Editing a minibinder against an Fe/B12 periplasmic-binding protein

The target is the Fe/B12 periplasmic-binding domain-containing protein of Chroogloeocystis siderophila.

Target sequence: MGKTCVPLNPQRVVTIDPFSLENVLAFGIQPVGVAASSDWLEDRDYLRDSLLNIETVGDFTQPSLEKILTLKPDLILGLTEDKKIYSQLMQIAPTILFDFASSGQWKDILMHNAETLGMTDVANQLMMAYSEALLKVE

Starting binder: MKLNKKDKKDEAEFIEEIRSALQELALEAKAAGDSREEIEEKVTELLMARLARFMNGLHRKVKKREANQ

In silico complex, binder last:
Amino acid sequence: MGKTCVPLNPQRVVTIDPFSLENVLAFGIQPVGVAASSDWLEDRDYLRDSLLNIETVGDFTQPSLEKILTLKPDLILGLTEDKKIYSQLMQIAPTILFDFASSGQWKDILMHNAETLGMTDVANQLMMAYSEALLKVE
Amino acid sequence: MKLNKKDKKDEAEFIEEIRSALQELALEAKAAGDSREEIEEKVTELLMARLARFMNGLHRKVKKREANQ
Repeated sequence: MGKTCVPLNPQRVVTIDPFSLENVLAFGIQPVGVAASSDWLEDRDYLRDSLLNIETVGDFTQPSLEKILTLKPDLILGLTEDKKIYSQLMQIAPTILFDFASSGQWKDILMHNAETLGMTDVANQLMMAYSEALLKVE
Repeated sequence: MKLNKKDKKDEAEFIEEIRSALQELALEAKAAGDSREEIEEKVTELLMARLARFMNGLHRKVKKREANQ
């Protein structure tokens, strides 16, 4: 375990996958950098206002370590698909890679990002609301 | 993010409002003949859209308070 190096109130977050991006935005965090193609971003009109002052740092398949370093993040969020560069990312900032390969489930990514951002209570209640709605329709 | 007592009350109201909205959407989609998968997609989209809007508004409010200190 060792002591967590992740800040409890991150100020300069970089996301390098689409699920982490959507989740930090849903929790009201404005990332300073995102690995995303312009096509992907344009397809998501609901993100437009949240992305006005965000720099791109490569795309989801090839994040740019140089651009990420320049932004001086205090937290990097991604998926285990980026594991080949994990040690390099950790040299820049605390890095959490979520294991998307198990299911691709948005729920697990949401809960992981909520735990990182200190918003677990909200996320738990929303997951309960989701489950209750689906129980109503079996 | 620094939440005051009013922010926590707004958060609780948002959660209750979205709980009702998700149930209504799920029931409407079921009555319309949507498959389980289609219902899950619709419920997930509504959840994420409403959460993003709420949290973005909350974030702007907190930043405005901190700027006034």

All structures and outcomes here are computed, so each verdict reflects a predicted interface score and not a measured affinity.

What happens when the starting binder takes Ile15 to Val and Leu22 to Arg in helix 1, plus Glu40 to Asp in helix 2?

Result: Predicted binding is greatly reduced. The original residues touch target Gln125, Ala129 and Leu134, respectively, while the mutant cannot be placed reliably. A charged arginine may suit the nonpolar Ala129 site poorly, though the edits are not tested separately.

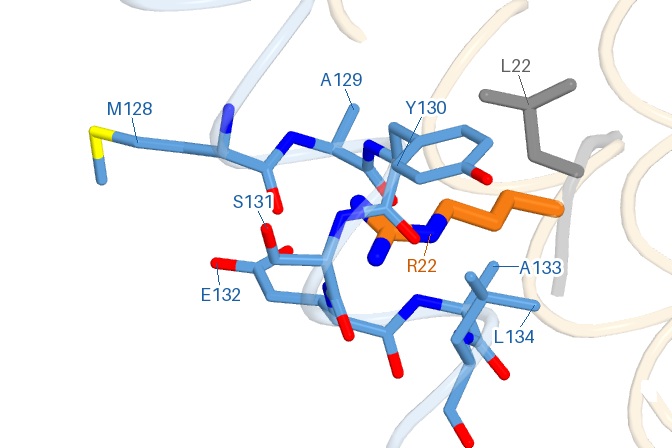
Leu22 to Arg, overlaid on the earlier pose near target Ala129, with the old side chain gray, the new one orange and target residues blue. Only one of the repeated predictions is pictured each time, with dashes for its possible hydrogen bonds; the text counts only contacts that most of the models share.

How does the starting binder fare with Leu27 to Val, Thr44 to Phe and Met48 to Asn?

Result: This mutant is far inferior by the score. Originally Leu27 meets target Lys136 and Val137, Thr44 meets target Trp106, and Met48 grazes target Glu22 and Asn23. No dependable arrangement emerges afterward, perhaps because phenylalanine crowds the tryptophan.

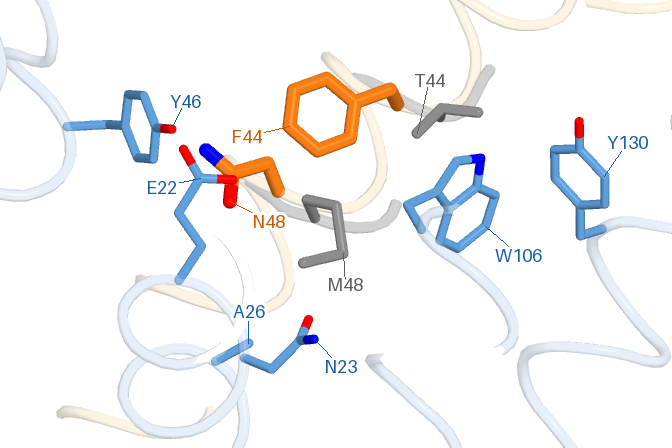
Thr44 to Phe and Met48 to Asn, overlaid on the earlier pose near target Trp106 and Glu22.

What about Leu47 to Gln and Asn56 to Trp in helix 2?

Result: The pair is predicted to destabilize the complex severely. Leu47 lies against target Trp106, Leu126 and Tyr130, while Asn56 skims target Gln30 and Ser50. The mutant's placement is uncertain, but polar glutamine is plausibly a poor partner for that hydrophobic patch.

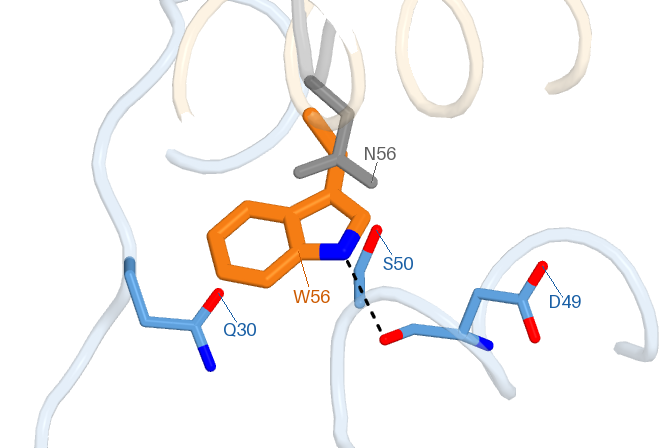
Asn56 to Trp beside target Gln30, Asp49 and Ser50.

What follows from Thr44 to Ala, Ala49 to Ser and His59 to Arg?

Result: Predicted binding is improved, making this the best design so far. The binder shifts, and Ala44 reaches target Phe100 as well as Trp106. Ser49 brushes target Phe19 and Glu22, and the hydrogen bond from position 59 moves from the backbone of target Gly28 to that of Ala26. No single edit can take the credit.

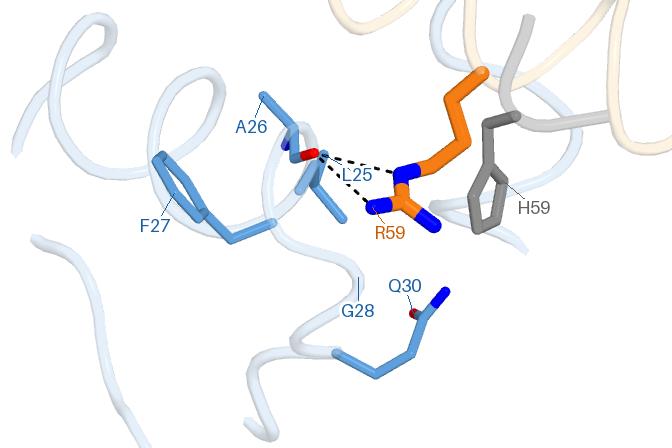
His59 to Arg beside target Ala26 and Gly28.

With those edits kept, what does Phe54 to Leu do?

Result: It is predicted to diminish binding. Phe54 has no lasting target contact, and leucine only grazes target Val122. The effect may be indirect, since binder Phe14, Glu40 and Ala44 lose contacts with target Leu126, Ser102 and Phe100, respectively.

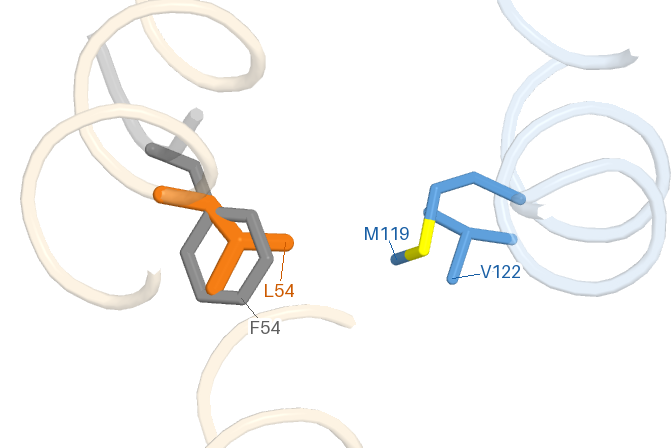
Phe54 to Leu near target Met119 and Val122.

How does Leu51 to Ala in helix 2 compare?

Result: It is predicted to boost binding greatly and is carried forward. Leucine touches target Leu126, whereas alanine touches both that residue and target Ala26. The smaller side chain probably lets the helix settle differently: the pose shifts, binder Val43 and Ser49 reach target Leu134 and Tyr46, and binder Lys30 hydrogen-bonds to the backbone of target Val137.

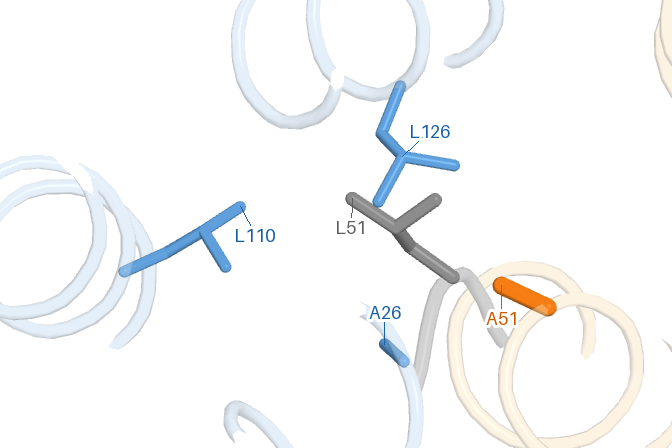
Leu51 to Ala among target Ala26, Leu110 and Leu126.

Does Arg36 to Tyr in helix 2 make a difference?

Result: Predicted binding is essentially unchanged, so arginine stays. Tyrosine gives up a hydrogen bond to the backbone of target Leu134 but extends its contact to Val137 and Glu138, apparently an even trade.

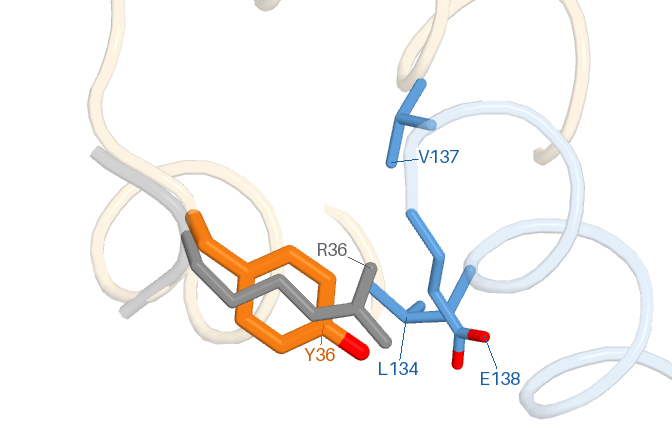
Arg36 to Tyr beside target Leu134, Val137 and Glu138.

What is the effect of Glu11 to Asp in helix 1?

Result: Predicted binding is sharply reduced. Glutamate only brushes target Gln125, and the shorter aspartate has no stable contact. Binder Arg36 and Val43 also lose packing against target Leu134, but the local contacts do not explain so large an effect.

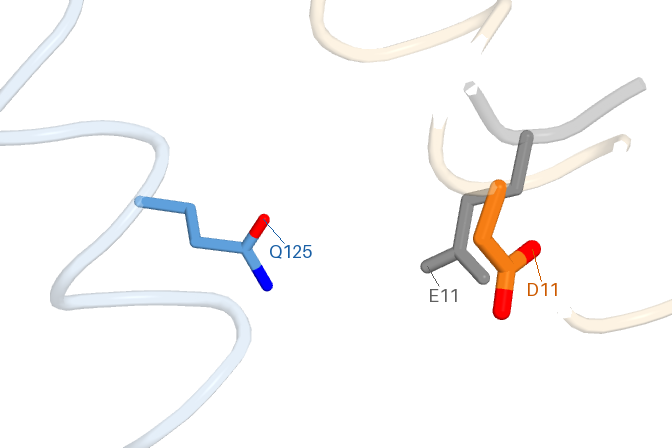
Glu11 to Asp near target Gln125.

What comes of pairing Leu27 to Asp with Ile39 to Arg?

Result: The mutant is inferior by the score. Leu27 rests against target Lys136 and Val137, while aspartate hardly reaches Val137. Position 39 remains marginal, and binder Arg36 loses its hold on target Leu134. Added charges may cover this largely nonpolar stretch poorly.

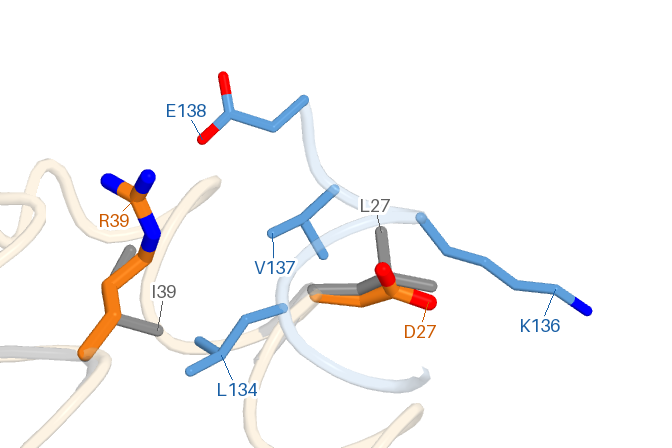
Leu27 to Asp and Ile39 to Arg near target Leu134, Lys136 and Val137.

And Leu47 to Met with Ala52 to Ile?

Result: Together they are predicted to stabilize the complex, and both join the best design so far. Flexible Met47 keeps target Leu126 and adds Trp106. Ala52 touches only target Leu25, whereas isoleucine also reaches Glu22, Ala26 and Tyr46. Binder Arg53 gains a salt bridge to target Asp45. Fuller hydrophobic packing probably contributes.

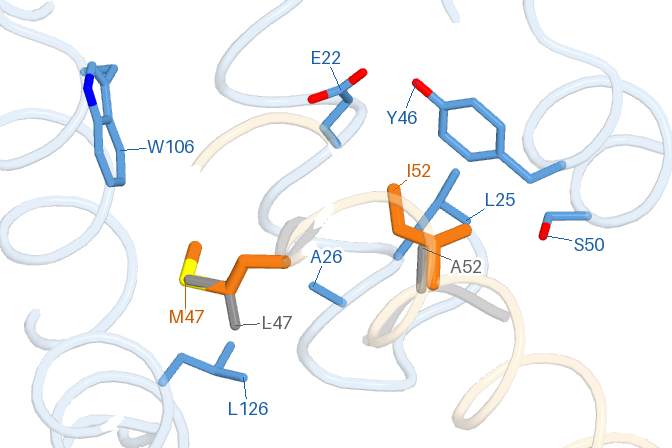
Leu47 to Met and Ala52 to Ile among target Leu25, Tyr46, Trp106 and Leu126.

How do Leu22 to Trp, Lys30 to Tyr and Val43 to Ser perform?

Result: They are predicted to diminish binding greatly. Trp22 spreads from target Ala129 onto Leu126 and Tyr130, and Tyr30 keeps target Val137, but Ser43 loses target Leu134. The salt bridge from binder Arg19 to target Glu132 also disappears, suggesting that the added bulk disturbs helix 1.

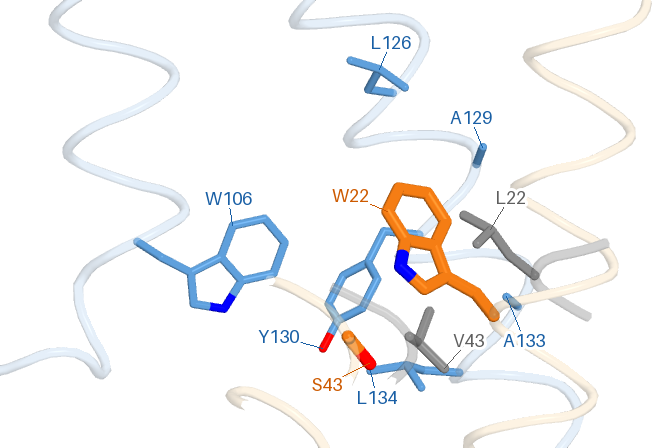
Leu22 to Trp and Val43 to Ser near target Ala129, Tyr130 and Leu134.

What happens with Val43 to Glu, Met48 to Asn and Arg53 to Val?

Result: Predicted binding is reduced. In a shifted pose, Glu43 hydrogen-bonds to target Tyr130 but leaves Leu134, while Asn48 still meets target Glu22. The salt bridges to target Asp45 and Glu132 vanish, and the new contacts apparently do not compensate.

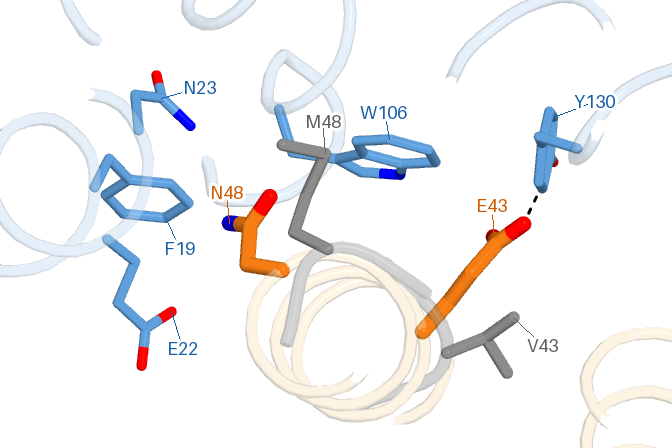
Val43 to Glu and Met48 to Asn near target Tyr130 and Glu22, with the old binder overlaid on the new pose.

What does Arg53 to Leu do alone?

Result: The score is about level, and arginine is retained. Leucine loses the salt bridge to target Asp45 but still lies against Tyr46. The bridge therefore seems dispensable when that packing remains.

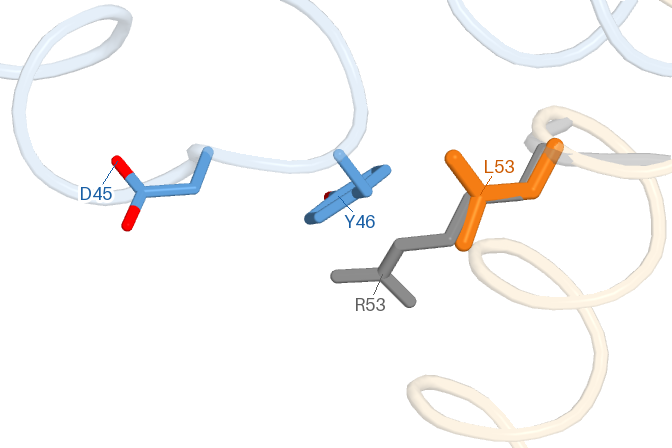
Arg53 to Leu beside target Asp45 and Tyr46.

How about Ala44 to Ile with Met55 to Lys?

Result: Predicted binding is much the same, and neither edit is kept. Ile44 retains target Trp106 and Tyr130. Lys55 keeps target Ala26 and Gly28 and adds Phe27, its long carbon chain perhaps standing in for methionine.

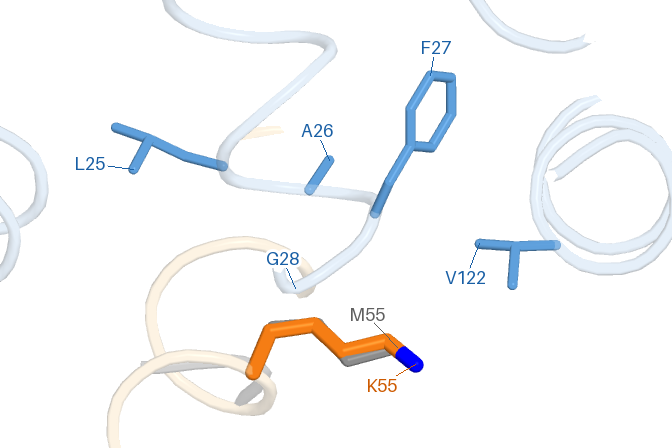
Met55 to Lys beside target Ala26, Phe27 and Gly28.

Where do Gln23 to Pro, Asn56 to His and Arg60 to Lys lead?

Result: The mutant is comparable by the score and is not adopted. Pro23 keeps target Ala133 but loses Lys136. His56 touches target Asp49 as well as Ser50, while Lys60 loses arginine's hydrogen bond to the Asp49 backbone. Proline usually strains a helix, yet no net penalty appears.

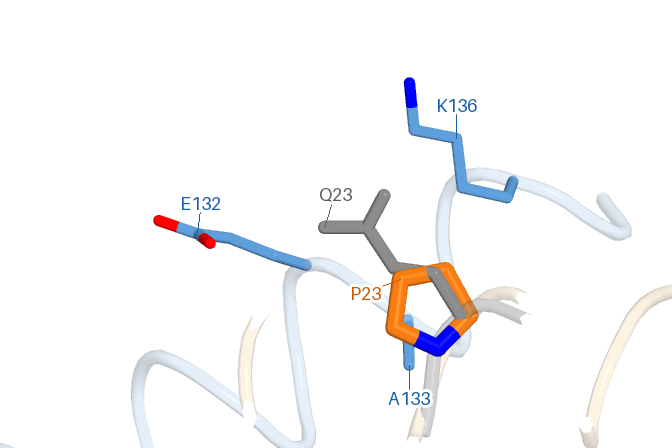
Gln23 to Pro near target Ala133 and Lys136.

What if the only edit is Met55 to Leu?

Result: It is predicted to destabilize the complex. Leucine keeps target Ala26 but loses Gly28, and binder Arg59 loses its hydrogen bond to target Gln30. Given the earlier lysine mutant, this site may prefer a long, unbranched side chain.

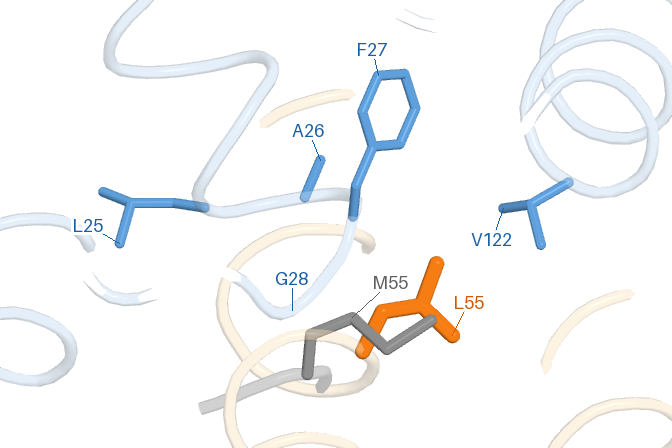
Met55 to Leu near target Ala26 and Gly28.

How does the design respond to Val43 to Phe, Ala51 to Trp and Asn56 to Tyr?

Result: It becomes far inferior by the score. Phe43 adds target Ala133, and Tyr56 loses target Ser50. Trp51 leaves target Ala26, reaches residues including Leu110 and Val122, and hydrogen-bonds to Asn113. The pose shifts, and the binder's own Ala26 parts from target Ala133 and Val137. Bulk at position 51 may be displacing the helices.

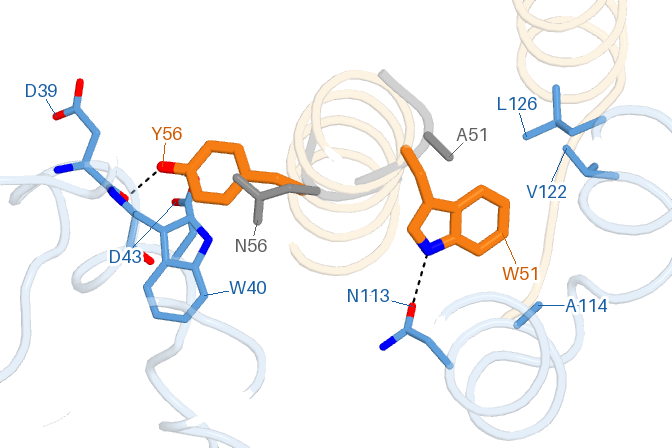
Ala51 to Trp and Asn56 to Tyr with target Asn113, Val122 and Leu126, the old binder overlaid on the new pose.

What do Glu40 to Leu, Met47 to Leu and Arg53 to His bring?

Result: Predicted binding is reduced. Leu40 retains target Leu134, and Leu47 retains target Trp106 and Leu126. His53, however, loses both target Asp45 and Tyr46. This fits a role for packing against Tyr46, although the other edits may contribute.

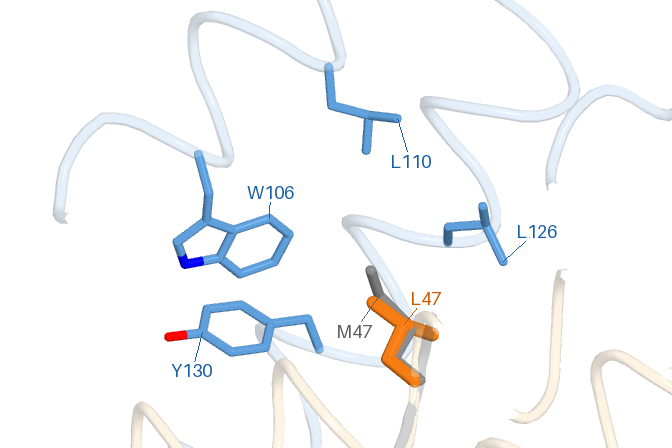
Met47 to Leu among target Trp106, Leu126 and Tyr130.

What is the effect of Gln23 to Ala?

Result: Predicted binding is effectively unchanged, and glutamine stays. Alanine keeps target Lys136 and loses Ala133, suggesting that this position depends little on side-chain length.

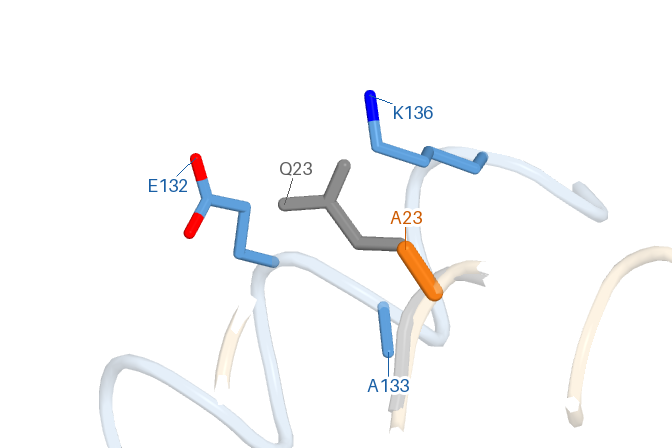
Gln23 to Ala near target Glu132, Ala133 and Lys136.

The overall best design carries Thr44 to Ala, Leu47 to Met, Ala49 to Ser, Leu51 to Ala, Ala52 to Ile and His59 to Arg. It is far superior to the start by the score, and its interface is predicted with confidence.

Final binder: MKLNKKDKKDEAEFIEEIRSALQELALEAKAAGDSREEIEEKVAELMMSRAIRFMNGLRRKVKKREANQ

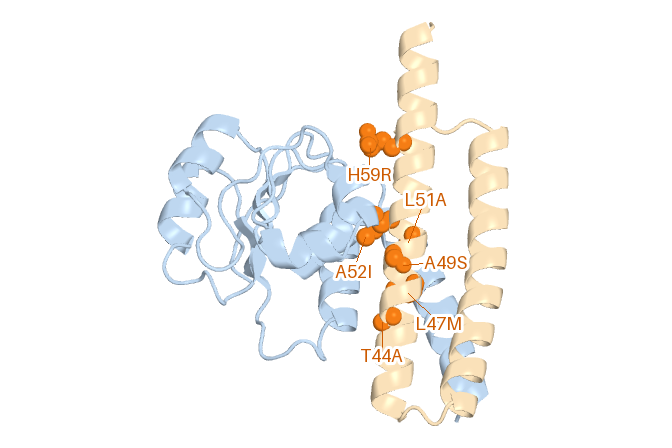
The final complex, with the target pale blue, the binder pale orange and the side chains that differ from the start as orange spheres.

What does this target want from a binder?

The predictions favor a closely fitted, mostly nonpolar face on helix 2. The clearest evidence is for a small residue at binder position 51, against target Ala26 and Leu126. Binder Met47 and Ile52 are favored as a pair, reaching target Trp106 and the patch around Leu25 and Tyr46. Binder position 53 appears to need contact with target Tyr46, from arginine or leucine, and position 55 a long, flexible chain that reaches target Gly28.

Along the target helix from Ala129 to Val137, the predictions favor keeping the binder's medium-sized hydrophobic Leu22, Leu27 and Val43, along with its Arg19 salt bridge, though this evidence comes from combined edits. Binder positions 23 and 36 tolerate the substitutions tried. The predictions argue against charged or bulky aromatic residues at binder positions 22 and 43, aspartate at 27, glutamine at 47 and bulk at 51. They also favor keeping binder Glu11 and Phe54, where even conservative edits reduce predicted binding despite little direct contact with the target.